Q: A tyrosine on a helix of the Paenibacillus Ser/Thr protein kinase RdoA lies among the aromatic residues of the site this nanobody is designed against.

The RdoA target: MIPSNFVFHEQEARAIDFGACGFGYYLFDLGWTLSYIHPAFRDQLLESYTQQFDLPHNYVQRLEGFFVAAQLETMNFWLGLPEANEWLPCHISKLARREFKRYVNKEEFLFSGTPYWE

The starting nanobody: QVQLVESGGGSVQAGGSLRLSCAASGSTSNIQIWGWFRQAPGKEREGVAALVLDLNAIYYANSVKGRFTVSLDNAKNTVYLQMNSLKPEDTALYYCAALEAVPPGGRYYPREYYWGQGTQVTVSA

A model of the two together, with the target as the first chain:
Amino acid sequence: MIPSNFVFHEQEARAIDFGACGFGYYLFDLGWTLSYIHPAFRDQLLESYTQQFDLPHNYVQRLEGFFVAAQLETMNFWLGLPEANEWLPCHISKLARREFKRYVNKEEFLFSGTPYWE
Amino acid sequence: QVQLVESGGGSVQAGGSLRLSCAASGSTSNIQIWGWFRQAPGKEREGVAALVLDLNAIYYANSVKGRFTVSLDNAKNTVYLQMNSLKPEDTALYYCAALEAVPPGGRYYPREYYWGQGTQVTVSA
């Protein structure tokens, strides 16, 4: 079964070299979804996903990378709509202090820390 | 702008039931995620349940699975939390949250989360 969200990630698939199988596609899709799901529910989402797919050893680290890519793409999308993006500076500031800060410092952020939601 | 108003809170004895409502008004067409959260005194806010429309999926915190049920009435832009078999540990201020996102065209771009002011649930032993 191929997730319908291949359409959602067409540009990202081209930009991220999935040098192997479609398994990288599923991690990318999952990372995108995790980028907007509140961390309180990420365990349940991931548990549901792993019932259908095996995950590689470093999947959390890869998912965090895809999370970051998804948020950058989201920022790029909204930067193109200045009449509707007055909220965006605050959003970027929160990410910079929270998930992105932890990511740059090589700290895990998917299941801990203050999320940008707050 | 989206406004969320919770209702249905109150006091109940352990083992009882309550049904919370969260009505959304304003520009509600792009709400893609509905969530219920709670915060007990001296504790961090925690997730209770989420309904994710794009995934057609519902998630629950392990502490409430089997006891709580979330549902959505699209015609009324109202999400519900049916709480059964309530325990004193469920005592908290319950918040509704909604995520506005732009999903059409194969992209899911979050915009903002909106929060209600909360409704108190108190469960006595």

How should I read the comparisons?

A: All structures and binding effects here are computed, and none is measured. Each variant changes the binder and is compared with the baseline, the best design so far. Numbering runs sequentially along each chain, with no antibody scheme, making that target tyrosine Y36.

Q: What happens with Y to W at position 59 and R to M at position 111? In CDR2, Y59 rests against target F41, Q44 and L45. In CDR3, R111 touches target W78 and W87, hydrogen-bonds to the A84 backbone and forms a salt bridge with E86.

A: The variant scores far below the baseline, and no reliable complex emerges. Methionine cannot reproduce arginine's polar bonds, but either change could be responsible.

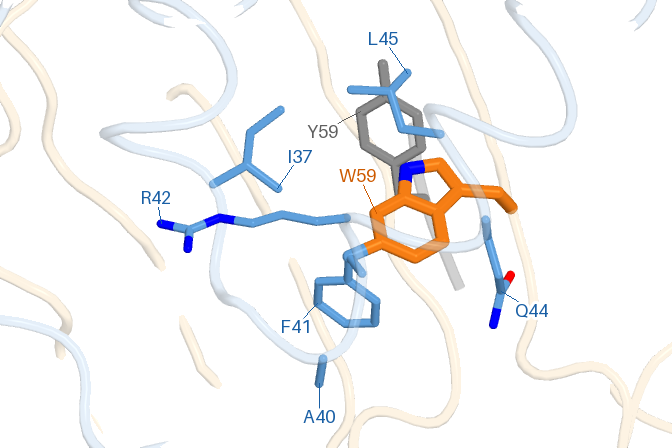
Y to W at position 59 near target F41, Q44 and L45, with the old side chain gray, the new one orange and target residues blue. Only one of the repeated predictions is pictured each time, with dashes for its possible hydrogen bonds; a bond that most other predictions lack is treated as absent in the text.

Q: And Y to K at position 109, again with R to M at position 111? Binder Y109 lies against target W32, E73, T74, F77 and W78.

A: This is predicted to be strongly deleterious, and the binder's placement is uncertain. Lysine probably suits that largely aromatic patch poorly, though its effect cannot be separated from losing the arginine.

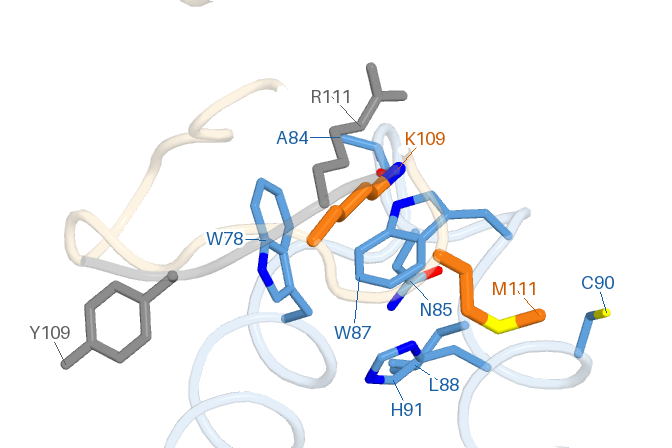
Y to K at position 109 and R to M at position 111, overlaid on the earlier pose near target W78, A84 and W87.

Q: What about Y to M at position 59 with Y to F at position 108? Y59 has its patch around target F41, and Y108 makes a backbone hydrogen bond to target W32.

A: The pair is predicted to be neutral, so the baseline stays. M59 keeps target F41 and Q44 but loses L45, while F108 keeps the bond and reaches target P3 and Y36. The binder shifts, its W115 meeting target H38 and its V52 leaving target I37. Neither tyrosine hydroxyl seems essential.

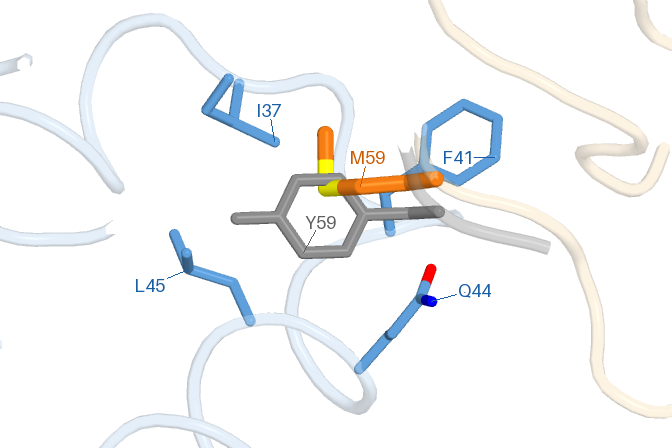
Y to M at position 59, beside target F41, Q44 and L45.

Q: Take A to V at position 50 and L to I at position 99. The old residues touch target F41 and Y36, respectively.

A: The modelled interaction gets weaker. V50 still meets F41, while I99 only grazes Y36. Both new side chains branch close to the backbone and might fit awkwardly, but the contacts do not settle the cause.

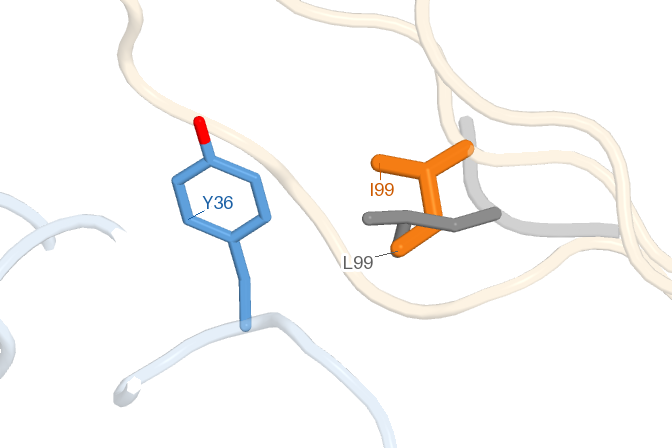
L to I at position 99, beside target Y36.

Q: How do V to S at position 52 and Y to K at position 113 fare? V52 touches target I37, and Y113 lies on target W117 and hydrogen-bonds to the Y36 backbone.

A: They score below the baseline. S52 has no lasting contact, and K113 touches target Y116 and W117 but sits near target K94. In the shifted pose, binder R45 pairs with target E118, while binder R111 loses its salt bridge. Charge repulsion and lost hydrophobic packing may both contribute.

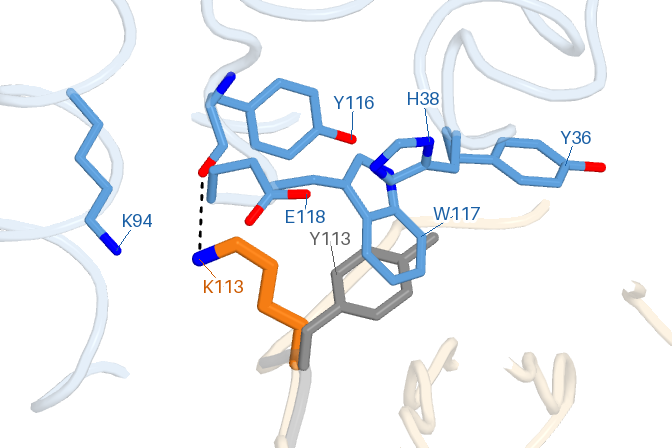
Y to K at position 113, with target K94, Y116 and W117.

Q: What of Y to H at position 108 alone, where the backbone bonds to target W32?

A: It scores level with the baseline and is not kept. H108 retains the bond and adds contact with target Y36. A backbone bond plausibly leaves some freedom in the side chain.

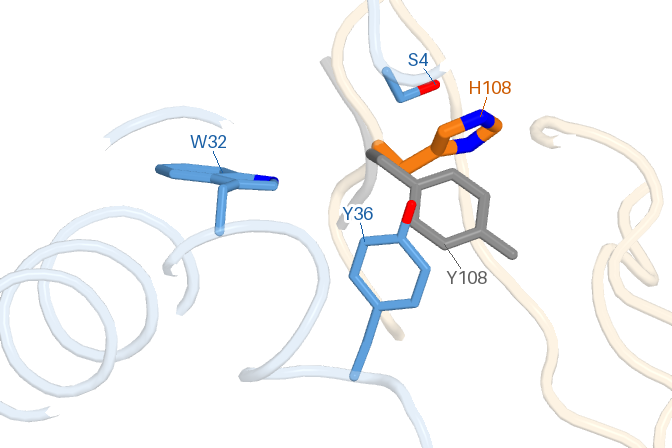
Y to H at position 108, near target S4, W32 and Y36.

Q: Consider Y to S at position 59 with R to F at position 111, replacing the residues against target F41 and W87, respectively.

A: The modelled interaction gets much weaker, with no dependable pose to inspect. Serine offers little packing surface, and phenylalanine has no charge. Every variant replacing R111 falls steeply, suggesting that it matters, although it never changes alone.

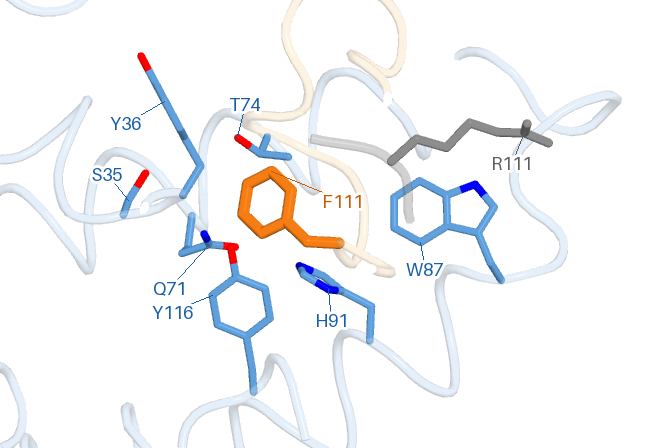
R to F at position 111, overlaid on the earlier pose near target T74, W87 and H91.

Q: What about A to L at position 101 and E to P at position 112? A101 has no stable target contact, and E112 touches target W87.

A: These are predicted to be beneficial, and both enter the baseline. L101 reaches target Y36, and P112 stays on W87. The pose moves, with binder R111 losing target E86 and W87, so its salt bridge looks dispensable. Added hydrophobic contact or a stiffer CDR3 could explain the gain.

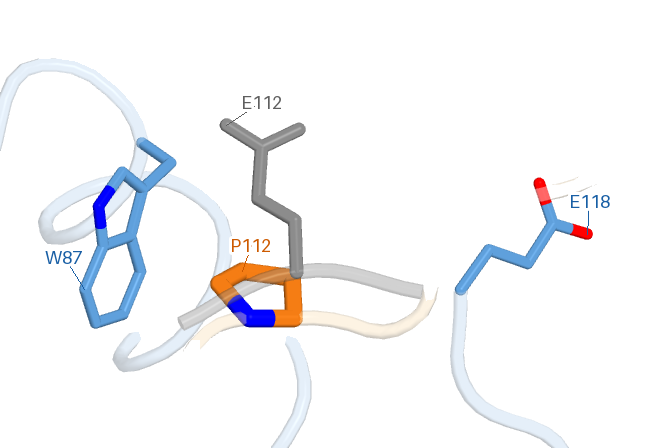
E to P at position 112, beside target W87 and E118.

Q: And L to V at position 55? In this baseline, L55 rests on target T33.

A: That is predicted to be deleterious. V55 makes no persistent contact, probably because valine is too short to reach.

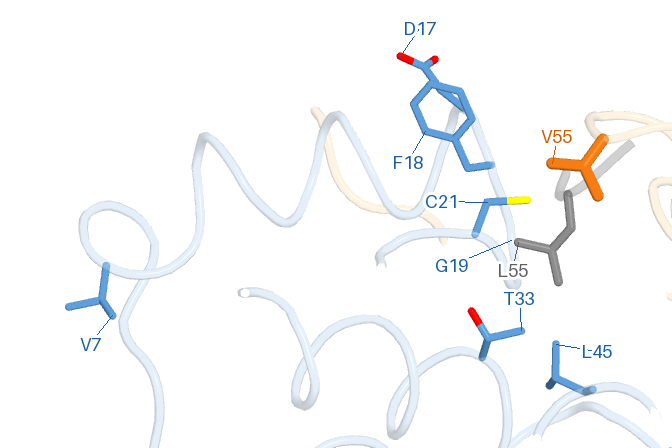
L to V at position 55, with target T33 and L45 among the surrounding residues.

Q: Binder P104 in CDR3 touches target F77. What does P to H at position 104 do?

A: The modelled interaction gets stronger, and H104 is carried forward. Its partner is still F77, so the contacts alone do not explain the gain. Removing proline's constraint may let the loop settle better.

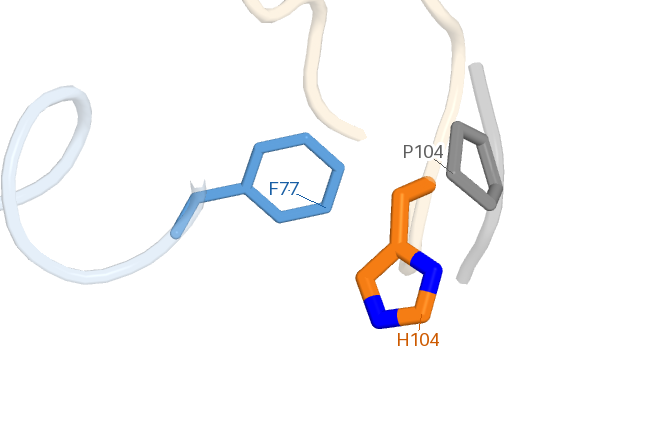
P to H at position 104, beside target F77.

Q: How about A to W at position 50 with Y to D at position 108? A50 touches target F41, and Y108 has its backbone bond to target W32.

A: This variant scores below the baseline. D108 keeps the bond and W50 spreads over target I37, H38 and F41, but the binder moves, separating its F37 from target F41 and its V52 from target I37. Tryptophan may crowd out its neighbours, or the new charge may be unfavorable.

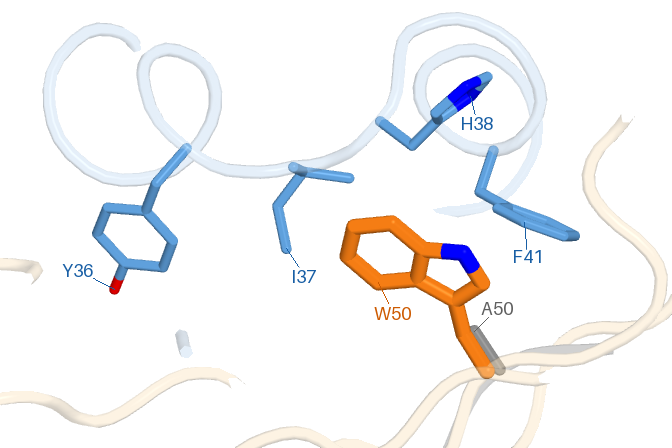
A to W at position 50, near target I37, H38 and F41.

Q: Suppose it is A to L at position 50, next to target F41, with N to V at position 56, which only brushes target I2?

A: The predicted effect is neutral, leaving the baseline in place. L50 touches target I37 and F41, while V56 has no regular partner. As the pose adjusts, binder P112 gains target H91 and binder V52 loses target I37. Leucine may simply take over a neighbour's contact.

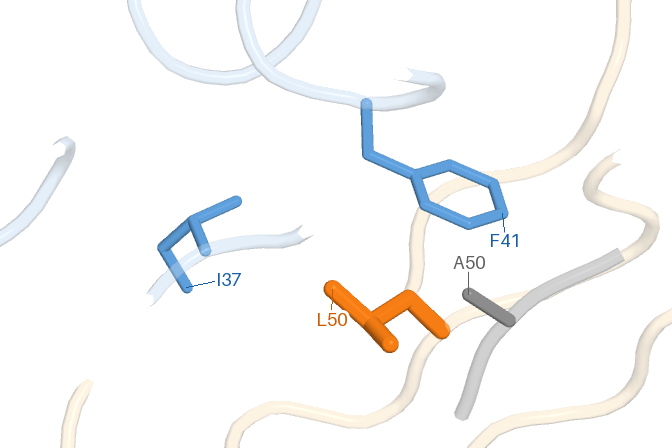
A to L at position 50, beside target I37 and F41.

Q: What follows from D to N at position 54 and L to K at position 99? D54 skims target Y36, and L99 sits against it.

A: The variant scores above the baseline and replaces it. N54 hydrogen-bonds to Y36, and K99 spans target Y36 and W117. With a shift in pose, binder L55, R111 and Y113 settle against target T33, W87 and E118, respectively, though Y113 loses its bond to the Y36 backbone. The benefit could come from either change or from the overall resettling.

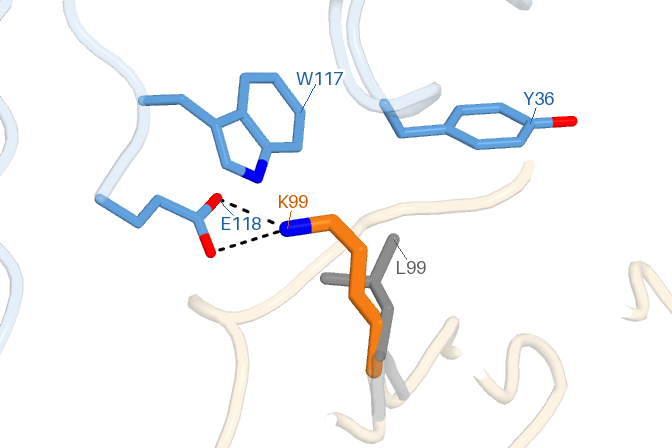
L to K at position 99, with target Y36, W117 and E118.

Q: Binder I33 in CDR1 touches target Y36, and A50 touches target F41. What about I to L at position 33 with A to D at position 50?

A: The modelled interaction is about unchanged, and neither is adopted. L33 only grazes target Y36 and I37, while D50 stays on F41. The pose shifts, taking binder K99 off target Y36 and binder Y109 off target E73. The contacts do not explain why these losses cost so little.

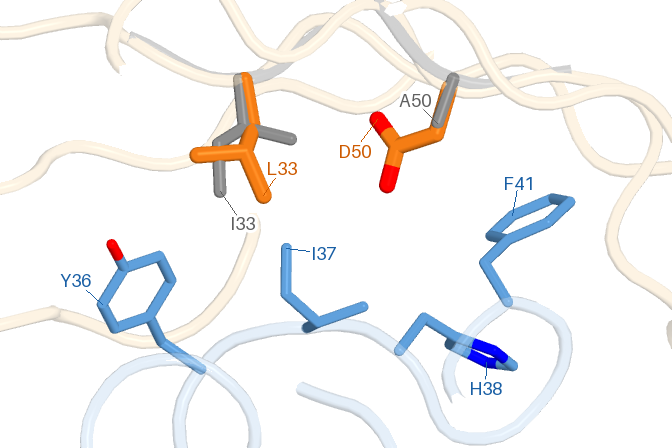
I to L at position 33 and A to D at position 50, with the old binder overlaid on the new pose near target Y36, I37 and F41.

Q: And K to V at position 99, where lysine meets target Y36 and W117?

A: It is predicted to be neutral, so K99 stays. V99 has no sustained contact and binder Y113 leaves target E118, but binder R45 gains a salt bridge to that glutamate. This may compensate, or packing from position 99 may matter little.

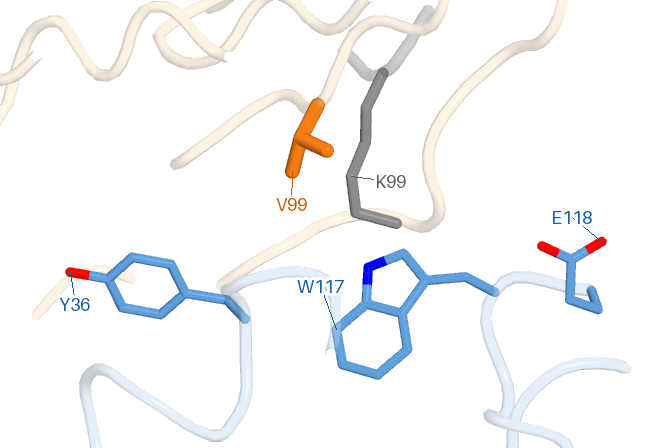
K to V at position 99, near target Y36, W117 and E118.

Q: From those same lysine contacts, what does K to Y at position 99 give?

A: A weaker modelled interaction. Y99 lies against target W117 and hydrogen-bonds to it, and binder Y113 bonds to the W117 backbone. However, binder R111 loses target W87, and Y113 loses target E118. The bulky ring may disturb CDR3 more than the new bonds repay.

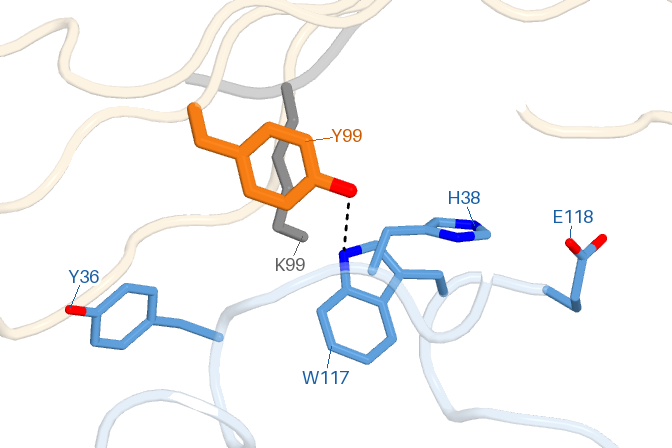
K to Y at position 99, with target Y36, H38, W117 and E118.

Q: What about N to D at position 54 with P to Y at position 112? N54 hydrogen-bonds to target Y36, and P112 touches target W87 and E118.

A: Together they are predicted to be deleterious. D54 touches Y36 and keeps the bond, while Y112 retains only W87. Binder Y109 gains a hydrogen bond to target E73, but binder V102 and Y113 leave target F77 and E118, and binder R107 loses its salt bridge to target D29. Those losses suggest that proline supports the shape of CDR3, though the charge at 54 could also matter.

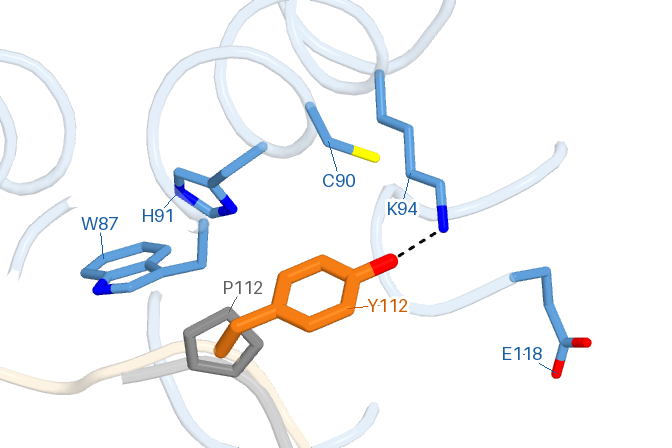
P to Y at position 112, near target W87, H91 and E118.

Q: How do L to F at position 55 and H to L at position 104 compare? The old residues touch target T33 and F77, respectively.

A: They score about the same as the baseline and are not kept. F55 covers target T33, I37 and L45, and L104 stays on F77. Binder R111 regains its salt bridge to target E86, while binder K99 loses target W117. Both positions seem to accept other side chains that preserve the packing.

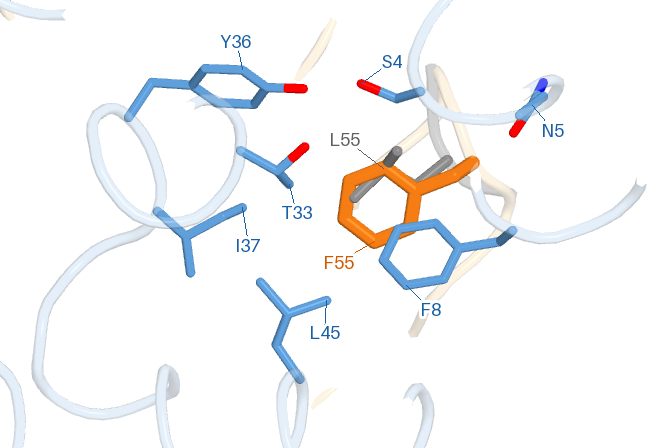
L to F at position 55, beside target T33, I37 and L45.

Q: Which design comes out best overall?

A: The one combining D to N at position 54, L to K at position 99, A to L at position 101, P to H at position 104 and E to P at position 112. It scores far above the start, and its interface is predicted with confidence.

Its sequence: QVQLVESGGGSVQAGGSLRLSCAASGSTSNIQIWGWFRQAPGKEREGVAALVLNLNAIYYANSVKGRFTVSLDNAKNTVYLQMNSLKPEDTALYYCAAKELVPHGGRYYPRPYYWGQGTQVTVSA

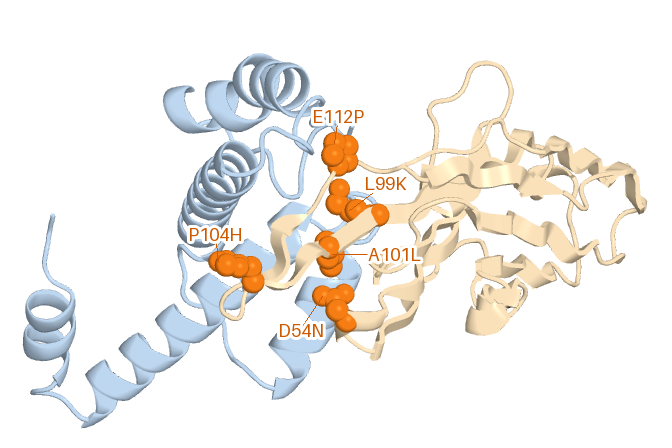
The whole final complex, with the target pale blue, the binder pale orange and side chains that differ from the start as orange spheres.

Q: What does this target want from a binder?

A: The predictions favor a CDR3 that covers the target's aromatic residues. Binder Y109 lies against target W32 and F77, binder R111 against target W78 and W87, and binder Y113 against target W117. Around target Y36, they favor hydrophobic packing from binder L101 and P110 and a hydrogen bond from position 54, with proline at 112 perhaps shaping the loop. Much of this evidence comes from paired changes.

Single changes support histidine over proline at binder position 104, and a hydrophobic side chain at 55 long enough to reach target T33. Position 108 accepts other aromatic rings, and 59 appears to accept tyrosine or methionine against target F41.

The predictions discourage shortening binder L55 or placing tyrosine at 99. Less directly, they argue against replacing R111, putting lysine at 109 or 113, and putting tryptophan at 50. They tend to favor added contacts only when the rest of the interface still fits.